Client: The target is a YlbF family regulator from Senegalia massiliensis: MKLLSNSTLDIARELGKTIQDSEEYIEYIKSQEEYYNDSNTMKLKSKLDEKTKLYNKLLVEGQKTDIKNISLEIKELNKKLLKEKKYTNYIKCKSKVEKTIKNVDNILEYYTGISNSKGCNGCKK

The starting design is a 65-residue minibinder: SKKEFIKKAENTMEIAIALGVTNIDEIVDMFEDFEEEIEEDDEEEKYILLYFVIRAFFYLLFSRP

A model of the two together, with the target as the first chain:
């Protein structure tokens, strides 16, 4: 890093390295590995994703007779998944990193005027 | 113009995402030429460059299936 230059890219590099070296990011990466390597959790998540895709397909097609049963299966799979510690720990650690990132993203959007239309579910902000 | 600068930076961000680079140094290297285009007293272009570099980095932090 040049001492005579405080370039924008040097600032971005320093910010990125600070995040990558942070304890919360390291814990997030560790939790991610534990989550993806846990076969029981992955089996539940895979089933949930499969049923969710089917549910959404049936909604679009307007087939009401099967939707109720699939909705109940999704609800039960969600209950089982929320009991898996590897899943809840992953979500917790991810949320901590996401909060920090959202704060930085909001600051940059304020100063640039560039809108992040996908920064909020169901929001245009 | 500002809009052309933003579009160029956005395209570079999209390329970084497509390549799947997660190291901040590699992402920054892809944006290196943009600093030559920025006027020294143009703070807005500096923030725009920072915005897209950091946004590419943030997107890639969470890019795991």
């Amino acid at each position: 890093m040049k001492l005579l230059s405080n370039s924008t890219l040097d600032i971005a590099r320093e910010l990125g390295k600070t995040i990558q070296d942070s304890e919360e990011y390291i814990e997030y990466i560790k939790s991610q590995e534990e989550y993806y390597n846990d076969s029981n959790t992955m089996k539940l998540k895979s089933k949930l994703d499969e049923k969710t895709k089917l549910y959404n397909k049936l909604l679009v097609e307007g087939q009401k007779t099967d939707i109720k049963n699939i909705s109940l299966e999704i609800k039960e799979l969600n209950k089982k998944l929320l009991k898996e510690k590897k899943y809840t720990n992953y979500i917790k650690c991810k949320s901590k990193v996401e909060k920090t990132i959202k704060n930085v993203d909001n600051i940059l959007e304020y100063y640039t005027g560039i809108s992040n239309s996908k920064g909020c579910n169901g929001c245009k902000k | 113009s500002k809009k052309e600068f933003i579009k160029k930076a956005e395209n570079t961000m999209e390329i970084a995402i497509a390549l799947g680079v997660t190291n901040i140094d590699e992402i920054v290297d892809m944006f290196e030429d943009f600093e030559e285009e920025i006027e020294e007293d143009d703070e807005e272009e500096k923030y725009i460059l920072l915005y897209f570099v950091i946004r590419a980095f943030f997107y890639l932090l969470f890019s795991r299936p």

Where do they meet?

Consultant: On a mostly helical surface. The binder's third helix covers target residues including Ala12, Leu15, Ile101 and Leu108, while its second lies along target Leu9, Arg13 and Lys17. All structures and binding changes here are computed predictions, without laboratory measurement. Each variant is compared with the parent sequence, the best design so far.

Client: Binder Glu35 hydrogen-bonds to target Ser7, Thr8 and Leu9; Phe58 contacts target Ile19, Ile101 and Val104; Pro65's backbone bonds to target Tyr36. True or false: E35L+F58N+P65R boosts predicted affinity.

Consultant: False; it falls sharply, and no reliable complex emerges. Losing hydrogen bonds and putting polar asparagine against a hydrophobic patch could both contribute.

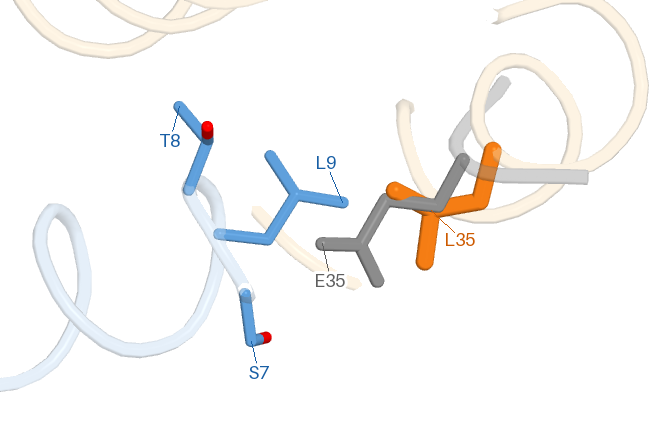
E35L beside target Ser7, Thr8 and Leu9, with old side chains gray, new ones orange and target residues blue. Only one of the repeated predictions is pictured each time, with dashes for its possible hydrogen bonds; the text follows the consensus of the predictions, so the two can differ.

Client: V28M+E35Y+L49Q replaces three binder residues touching target Leu9. Would dropping it mean missing a better binder?

Consultant: No, predicted binding declines steeply, leaving the pose uncertain. Disturbing so much around one leucine may be the trouble.

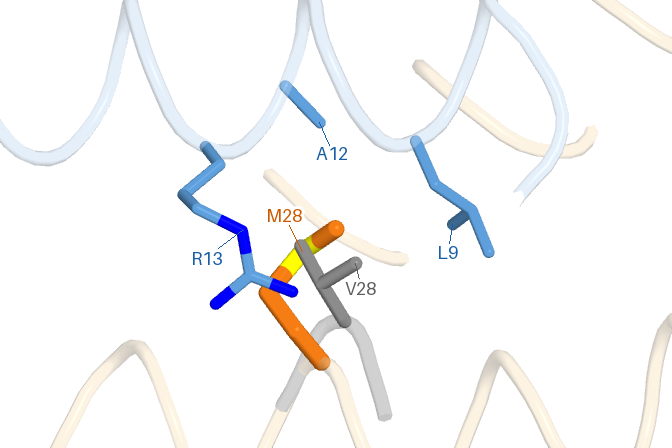
V28M near target Leu9, Ala12 and Arg13.

Client: Binder Glu44 grazes target Thr112, Leu49 meets target Thr8 and Leu9, and Phe52 meets target Ile114. Is E44I+L49M+F52M a predicted improvement?

Consultant: No, a step backward. Met49 keeps both contacts, but Ile44 and Met52 find no steady partner, perhaps loosening that end of the interface.

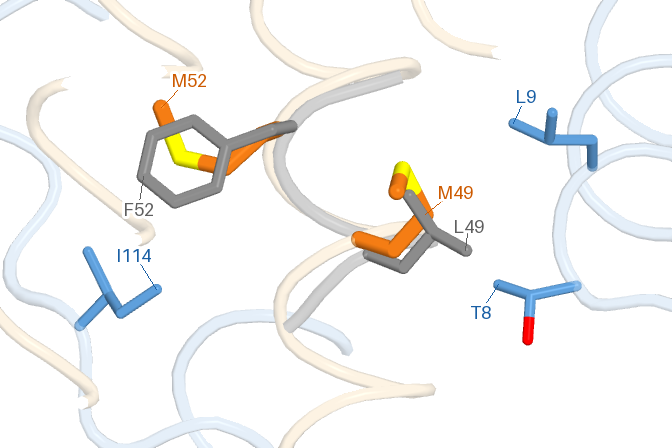
L49M and F52M with target Thr8, Leu9 and Ile114.

Client: Binder Phe31 brushes target Leu9, Leu61 contacts target Tyr25, and Arg64 reaches target Gln32 and Tyr36. Which way does F31L+L61Y+R64Q push predicted binding?

Consultant: Far downward. With no dependable pose, contacts cannot explain why.

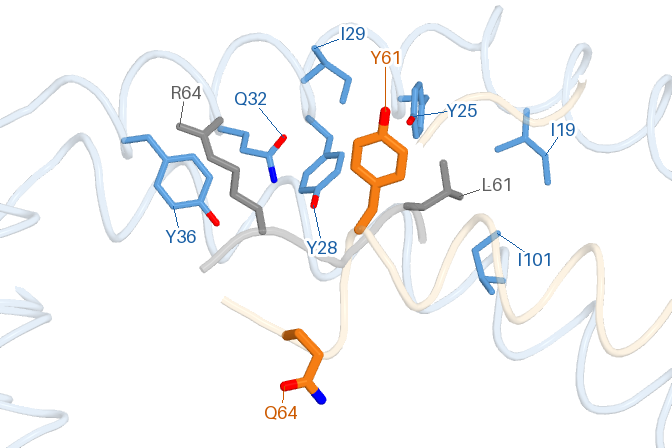
L61Y and R64Q near target Tyr25, Gln32 and Tyr36.

Client: Binder Leu49 rests on target Thr8 and Leu9, and Tyr51 on target Leu108 and Ile114. Does L49A+Y51F retain less predicted affinity?

Consultant: Yes, less, and its placement is uncertain. Alanine may leave a gap, but the lost tyrosine hydroxyl could also matter.

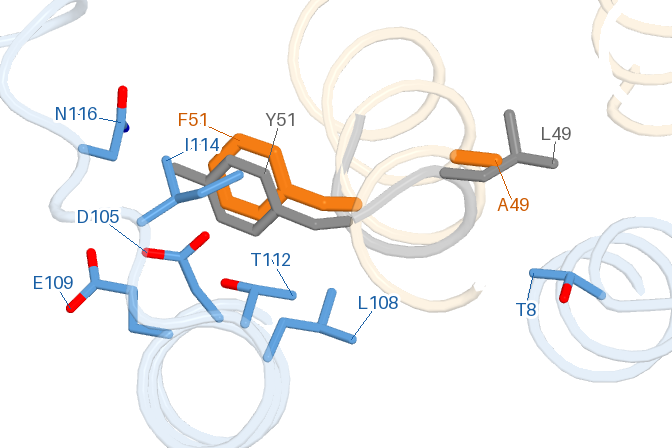
Y51F and L49A with target Thr8, Leu108 and Ile114.

Client: True or false: Y51L alone, changing that same tyrosine, boosts predicted affinity.

Consultant: True, greatly, so it enters the parent sequence. Leu51 keeps target Leu108 and Ile114 and adds Thr112, while binder Arg55 gains hydrogen bonds to the backbone of target Ile114 and Ser115. A compact, branched side chain probably seats the helix better than a ring does.

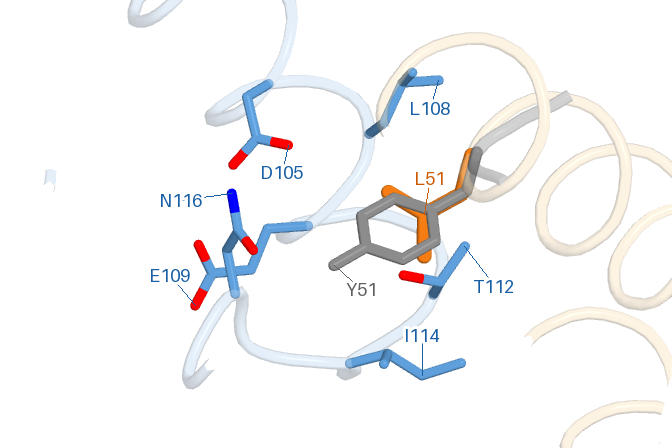
Y51L among target Leu108, Thr112 and Ile114.

Client: Binder Phe62 touches target Tyr28, Lys94, Val97, Glu98 and Ile101. Would skipping F62L cost me a better binder?

Consultant: No, predicted binding is about the same, and the parent stands. Leucine keeps only target Tyr28, Glu98 and Ile101, suggesting the ring's extra reach adds little.

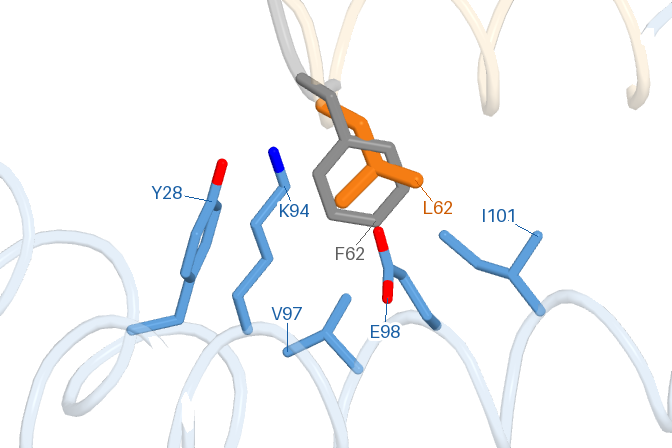
F62L facing target Tyr28, Glu98 and Ile101.

Client: Binder Pro65 now has no steady target contact. Is P65Q predicted to improve on the parent?

Consultant: No, they are roughly equal. Glutamine only skims target Tyr36, so this terminal position seems to contribute little.

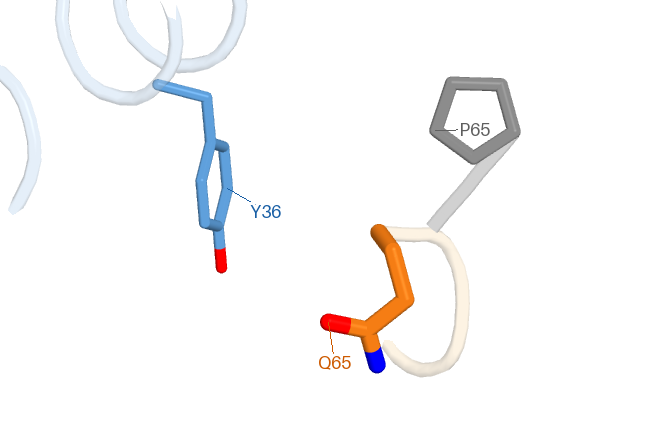
P65Q near target Tyr36, with the old binder overlaid on the new pose.

Client: Binder Val28 contacts target Leu9 and Arg13; Leu51, target Leu108, Thr112 and Ile114; Phe52, target Ile114. Where does V28H+L51Y+F52Y send predicted binding?

Consultant: Steeply down. His28 gains a hydrogen bond to target Arg13 and Tyr52 keeps its contact, but Tyr51 loses target Thr112, and binder Arg55 loses its bond to target Ile114. Undoing Y51L plausibly explains much of this.

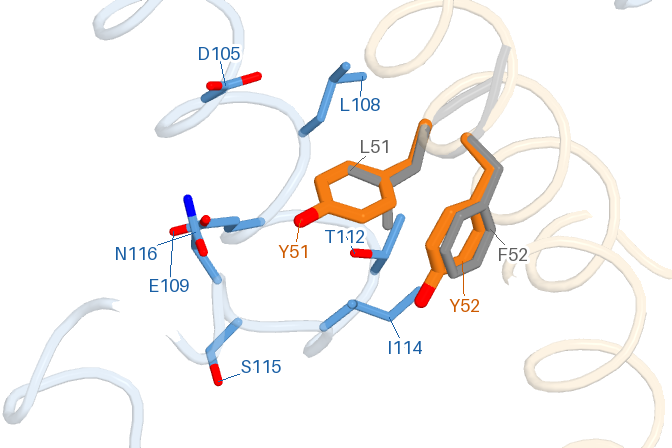
L51Y and F52Y near target Leu108, Thr112 and Ile114.

Client: Binder Ile24 lies against target Gly16 and Lys17, and Phe52 against target Ile114. Does I24W+F52L retain less predicted affinity?

Consultant: Yes, much less. Trp24 hydrogen-bonds to target Ala12's backbone, but binder Asp25 loses its salt bridges to target Arg13 and Lys17, perhaps displaced by the bulky ring. Leu52 also loses steady contact, so either substitution could be responsible.

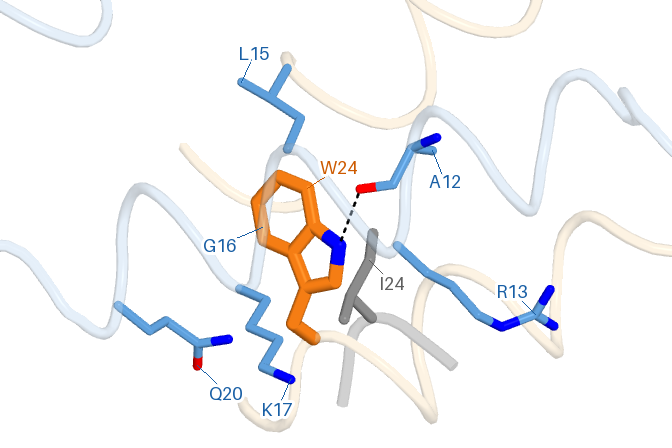
I24W beside target Ala12, Arg13, Gly16 and Lys17.

Client: Binder Ile54 touches target Ala12, Leu15 and Leu108. Arg55 forms a salt bridge with target Asp105, plus those backbone bonds. True or false: I54V+R55Y raises predicted affinity.

Consultant: False; it drops. Val54 reaches only target Leu15, and Tyr55 merely brushes target Asp105. Reduced hydrophobic filling and lost charge pairing are both plausible causes.

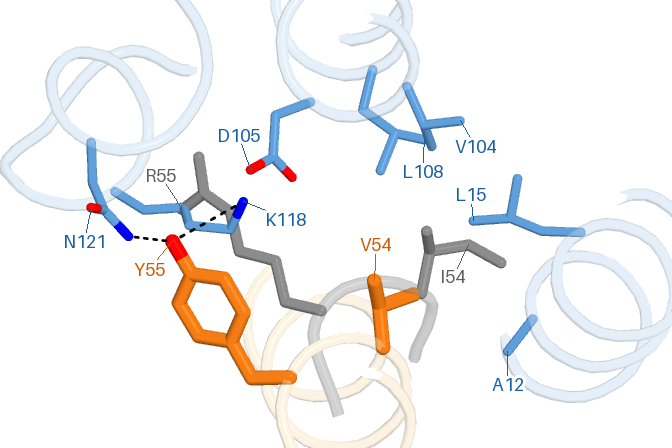
R55Y and I54V near target Leu15, Asp105 and Leu108.

Client: I54M+P65Q changes that same isoleucine and the loose terminal proline. Would I miss a better binder by discarding it?

Consultant: Yes, keep it; predicted binding improves, making this the parent. Met54 retains all three target partners, Gln65 grazes target Gln32, and binder Ile24 gains target Ala12. Since P65Q alone is neutral, methionine probably deserves the credit, its longer, flexible chain perhaps fitting the hydrophobic surface more closely.

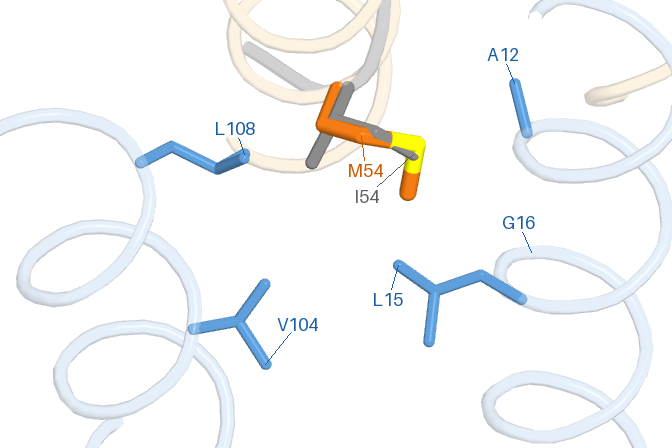
I54M against target Ala12, Leu15 and Leu108.

Client: Binder Thr22 hydrogen-bonds through its backbone to target Gln20. Is T22K a predicted improvement?

Consultant: No, about equal. Lysine makes only glancing contact with target Gln20, so that bond appears dispensable.

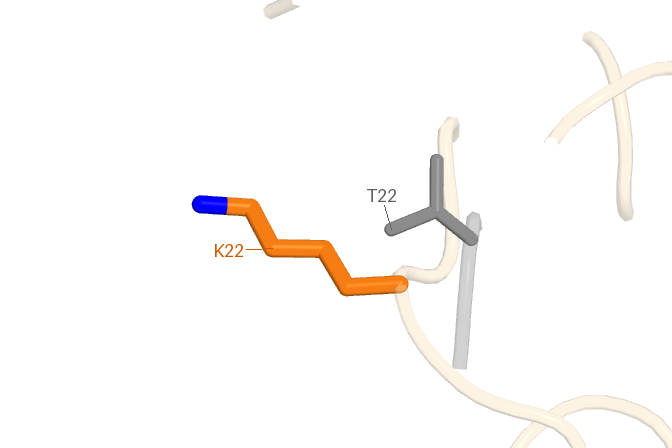
T22K, with no target residue close enough to be drawn.

Client: Binder Glu14 forms a salt bridge with target Lys118, and Arg64 leans on target Tyr36. Which way does E14Q+R64L move predicted binding?

Consultant: Nowhere; it stays put. Gln14 lacks a steady partner, and Leu64's backbone bonds to target Gln32. Both original contacts look peripheral.

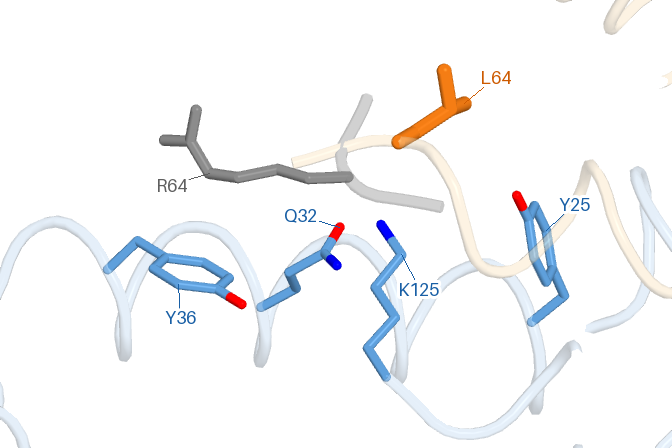
R64L near target Gln32 and Tyr36.

Client: T22K+V28A+F62L alters binder Thr22 by target Gln20, Val28 on target Leu9 and Arg13, and Phe62 on the patch around target Ile101. Does it retain less predicted affinity?

Consultant: No, it holds more, and all three substitutions carry forward. Lys22 has no steady contact, Ala28 keeps both partners, and Leu62 touches target Glu98 and Ile101. Binder Ile24 also gains target Arg13. Alanine may let the helices settle closer. The other substitutions are individually neutral, which points toward V28A, but no variant isolates it.

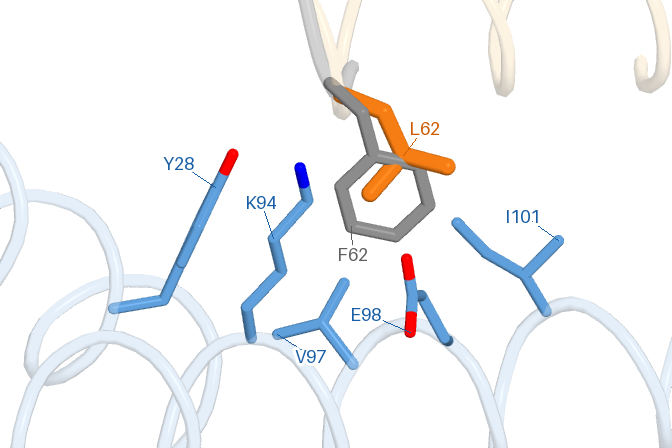
F62L near target Glu98 and Ile101.

Client: Binder Leu62 now contacts target Glu98 and Ile101. True or false: L62M boosts predicted affinity.

Consultant: False; it stays level, so leucine remains. Methionine keeps target Ile101 and trades Glu98 for Tyr28 and Val97. This patch seems to accept several hydrophobic shapes.

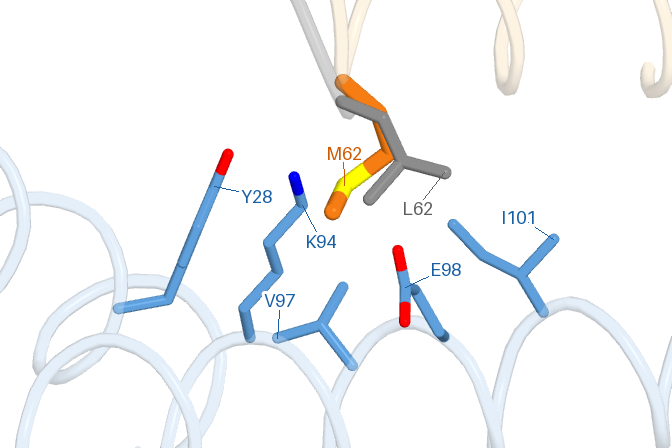
L62M among target Tyr28, Val97 and Ile101.

Client: Binder Tyr47 touches target Leu108, Tyr111 and Thr112, and Leu61 touches target Gln20 and Tyr25. Would leaving out Y47F+L61Y forfeit a better binder?

Consultant: No, drop it; predicted binding declines. Tyr61 adds a hydrogen bond to target Gln20, but Phe47 keeps only target Tyr111. That lost packing may matter, though both variants containing L61Y fare worse.

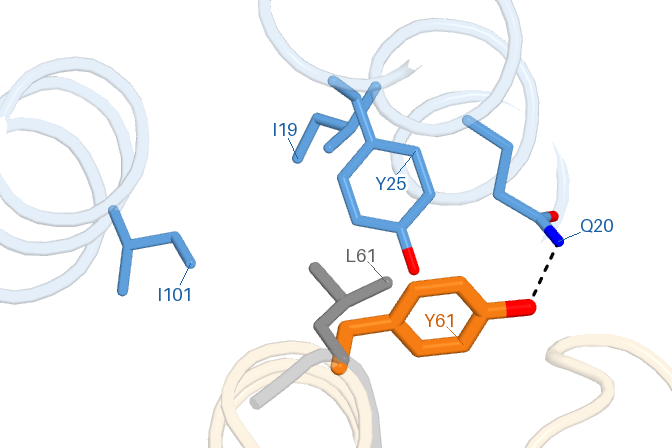
L61Y beside target Gln20 and Tyr25.

Client: Binder Ala28 meets target Leu9 and Arg13, Phe31 grazes target Leu9, and Leu50 contacts target Ile11, Ala12 and Leu108. Is A28G+F31Y+L50V a predicted improvement?

Consultant: No, a large step backward, with no trustworthy pose. Glycine can destabilize a helix and valine has less reach, but the cause remains unresolved.

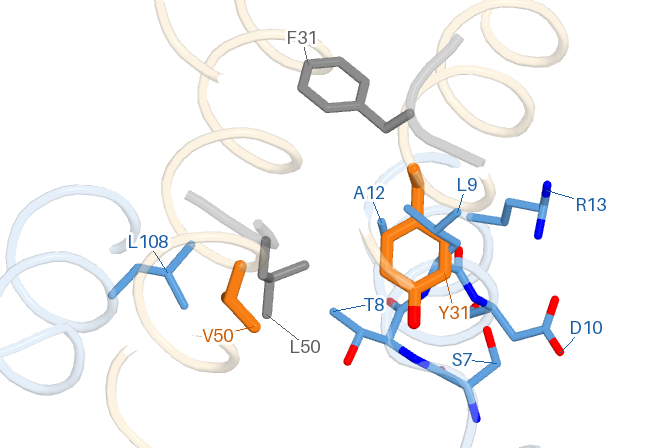
L50V and F31Y near target Leu9, Ala12 and Leu108, with the variant overlaid on the earlier design's pose.

Client: Which design comes out best overall?

Consultant: The one carrying T22K+V28A+Y51L+I54M+F62L+P65Q, predicted to bind far better than the start, with a confidently modelled interface: SKKEFIKKAENTMEIAIALGVKNIDEIADMFEDFEEEIEEDDEEEKYILLLFVMRAFFYLLLSRQ

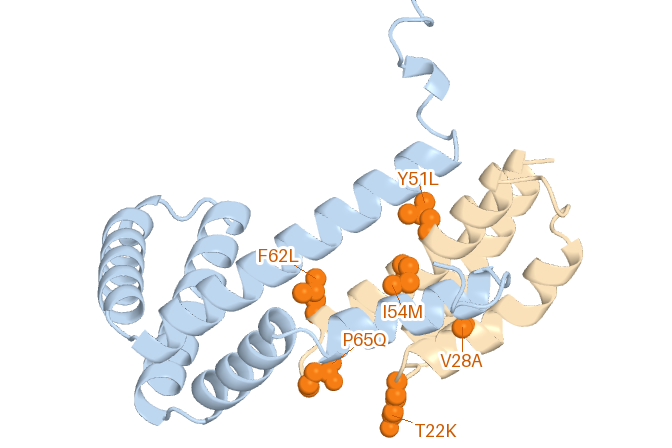
The whole final complex, target pale blue and binder pale orange, with side chains that differ from the start as orange spheres.

Client: What does this target want from a binder?

Consultant: The predictions favor a hydrophobic third helix fitted to target Ala12, Leu15 and Leu108. The clearest preference is leucine over tyrosine at binder position 51, followed by methionine at 54. Binder Tyr47, Leu49, Leu50 and Phe58 extend that packing, though none is varied alone. Binder position 62 accepts phenylalanine, leucine or methionine, while 22 and 65 seem permissive.

Around that core, the favored design pairs binder Asp25 with target Arg13 and Lys17, and binder Arg55 with target Asp105 and Glu109. Binder Glu35 hydrogen-bonds around target Ser7, and a small alanine suits binder position 28.

Combined substitutions give more tentative warnings: avoid large rings at binder positions 24 and 61, shortening 49, 50 or 54, replacing Phe52, and removing the charged side chains at 35 or 55. An added hydrogen bond is no guarantee of better predicted binding when nearby packing or salt bridges are lost.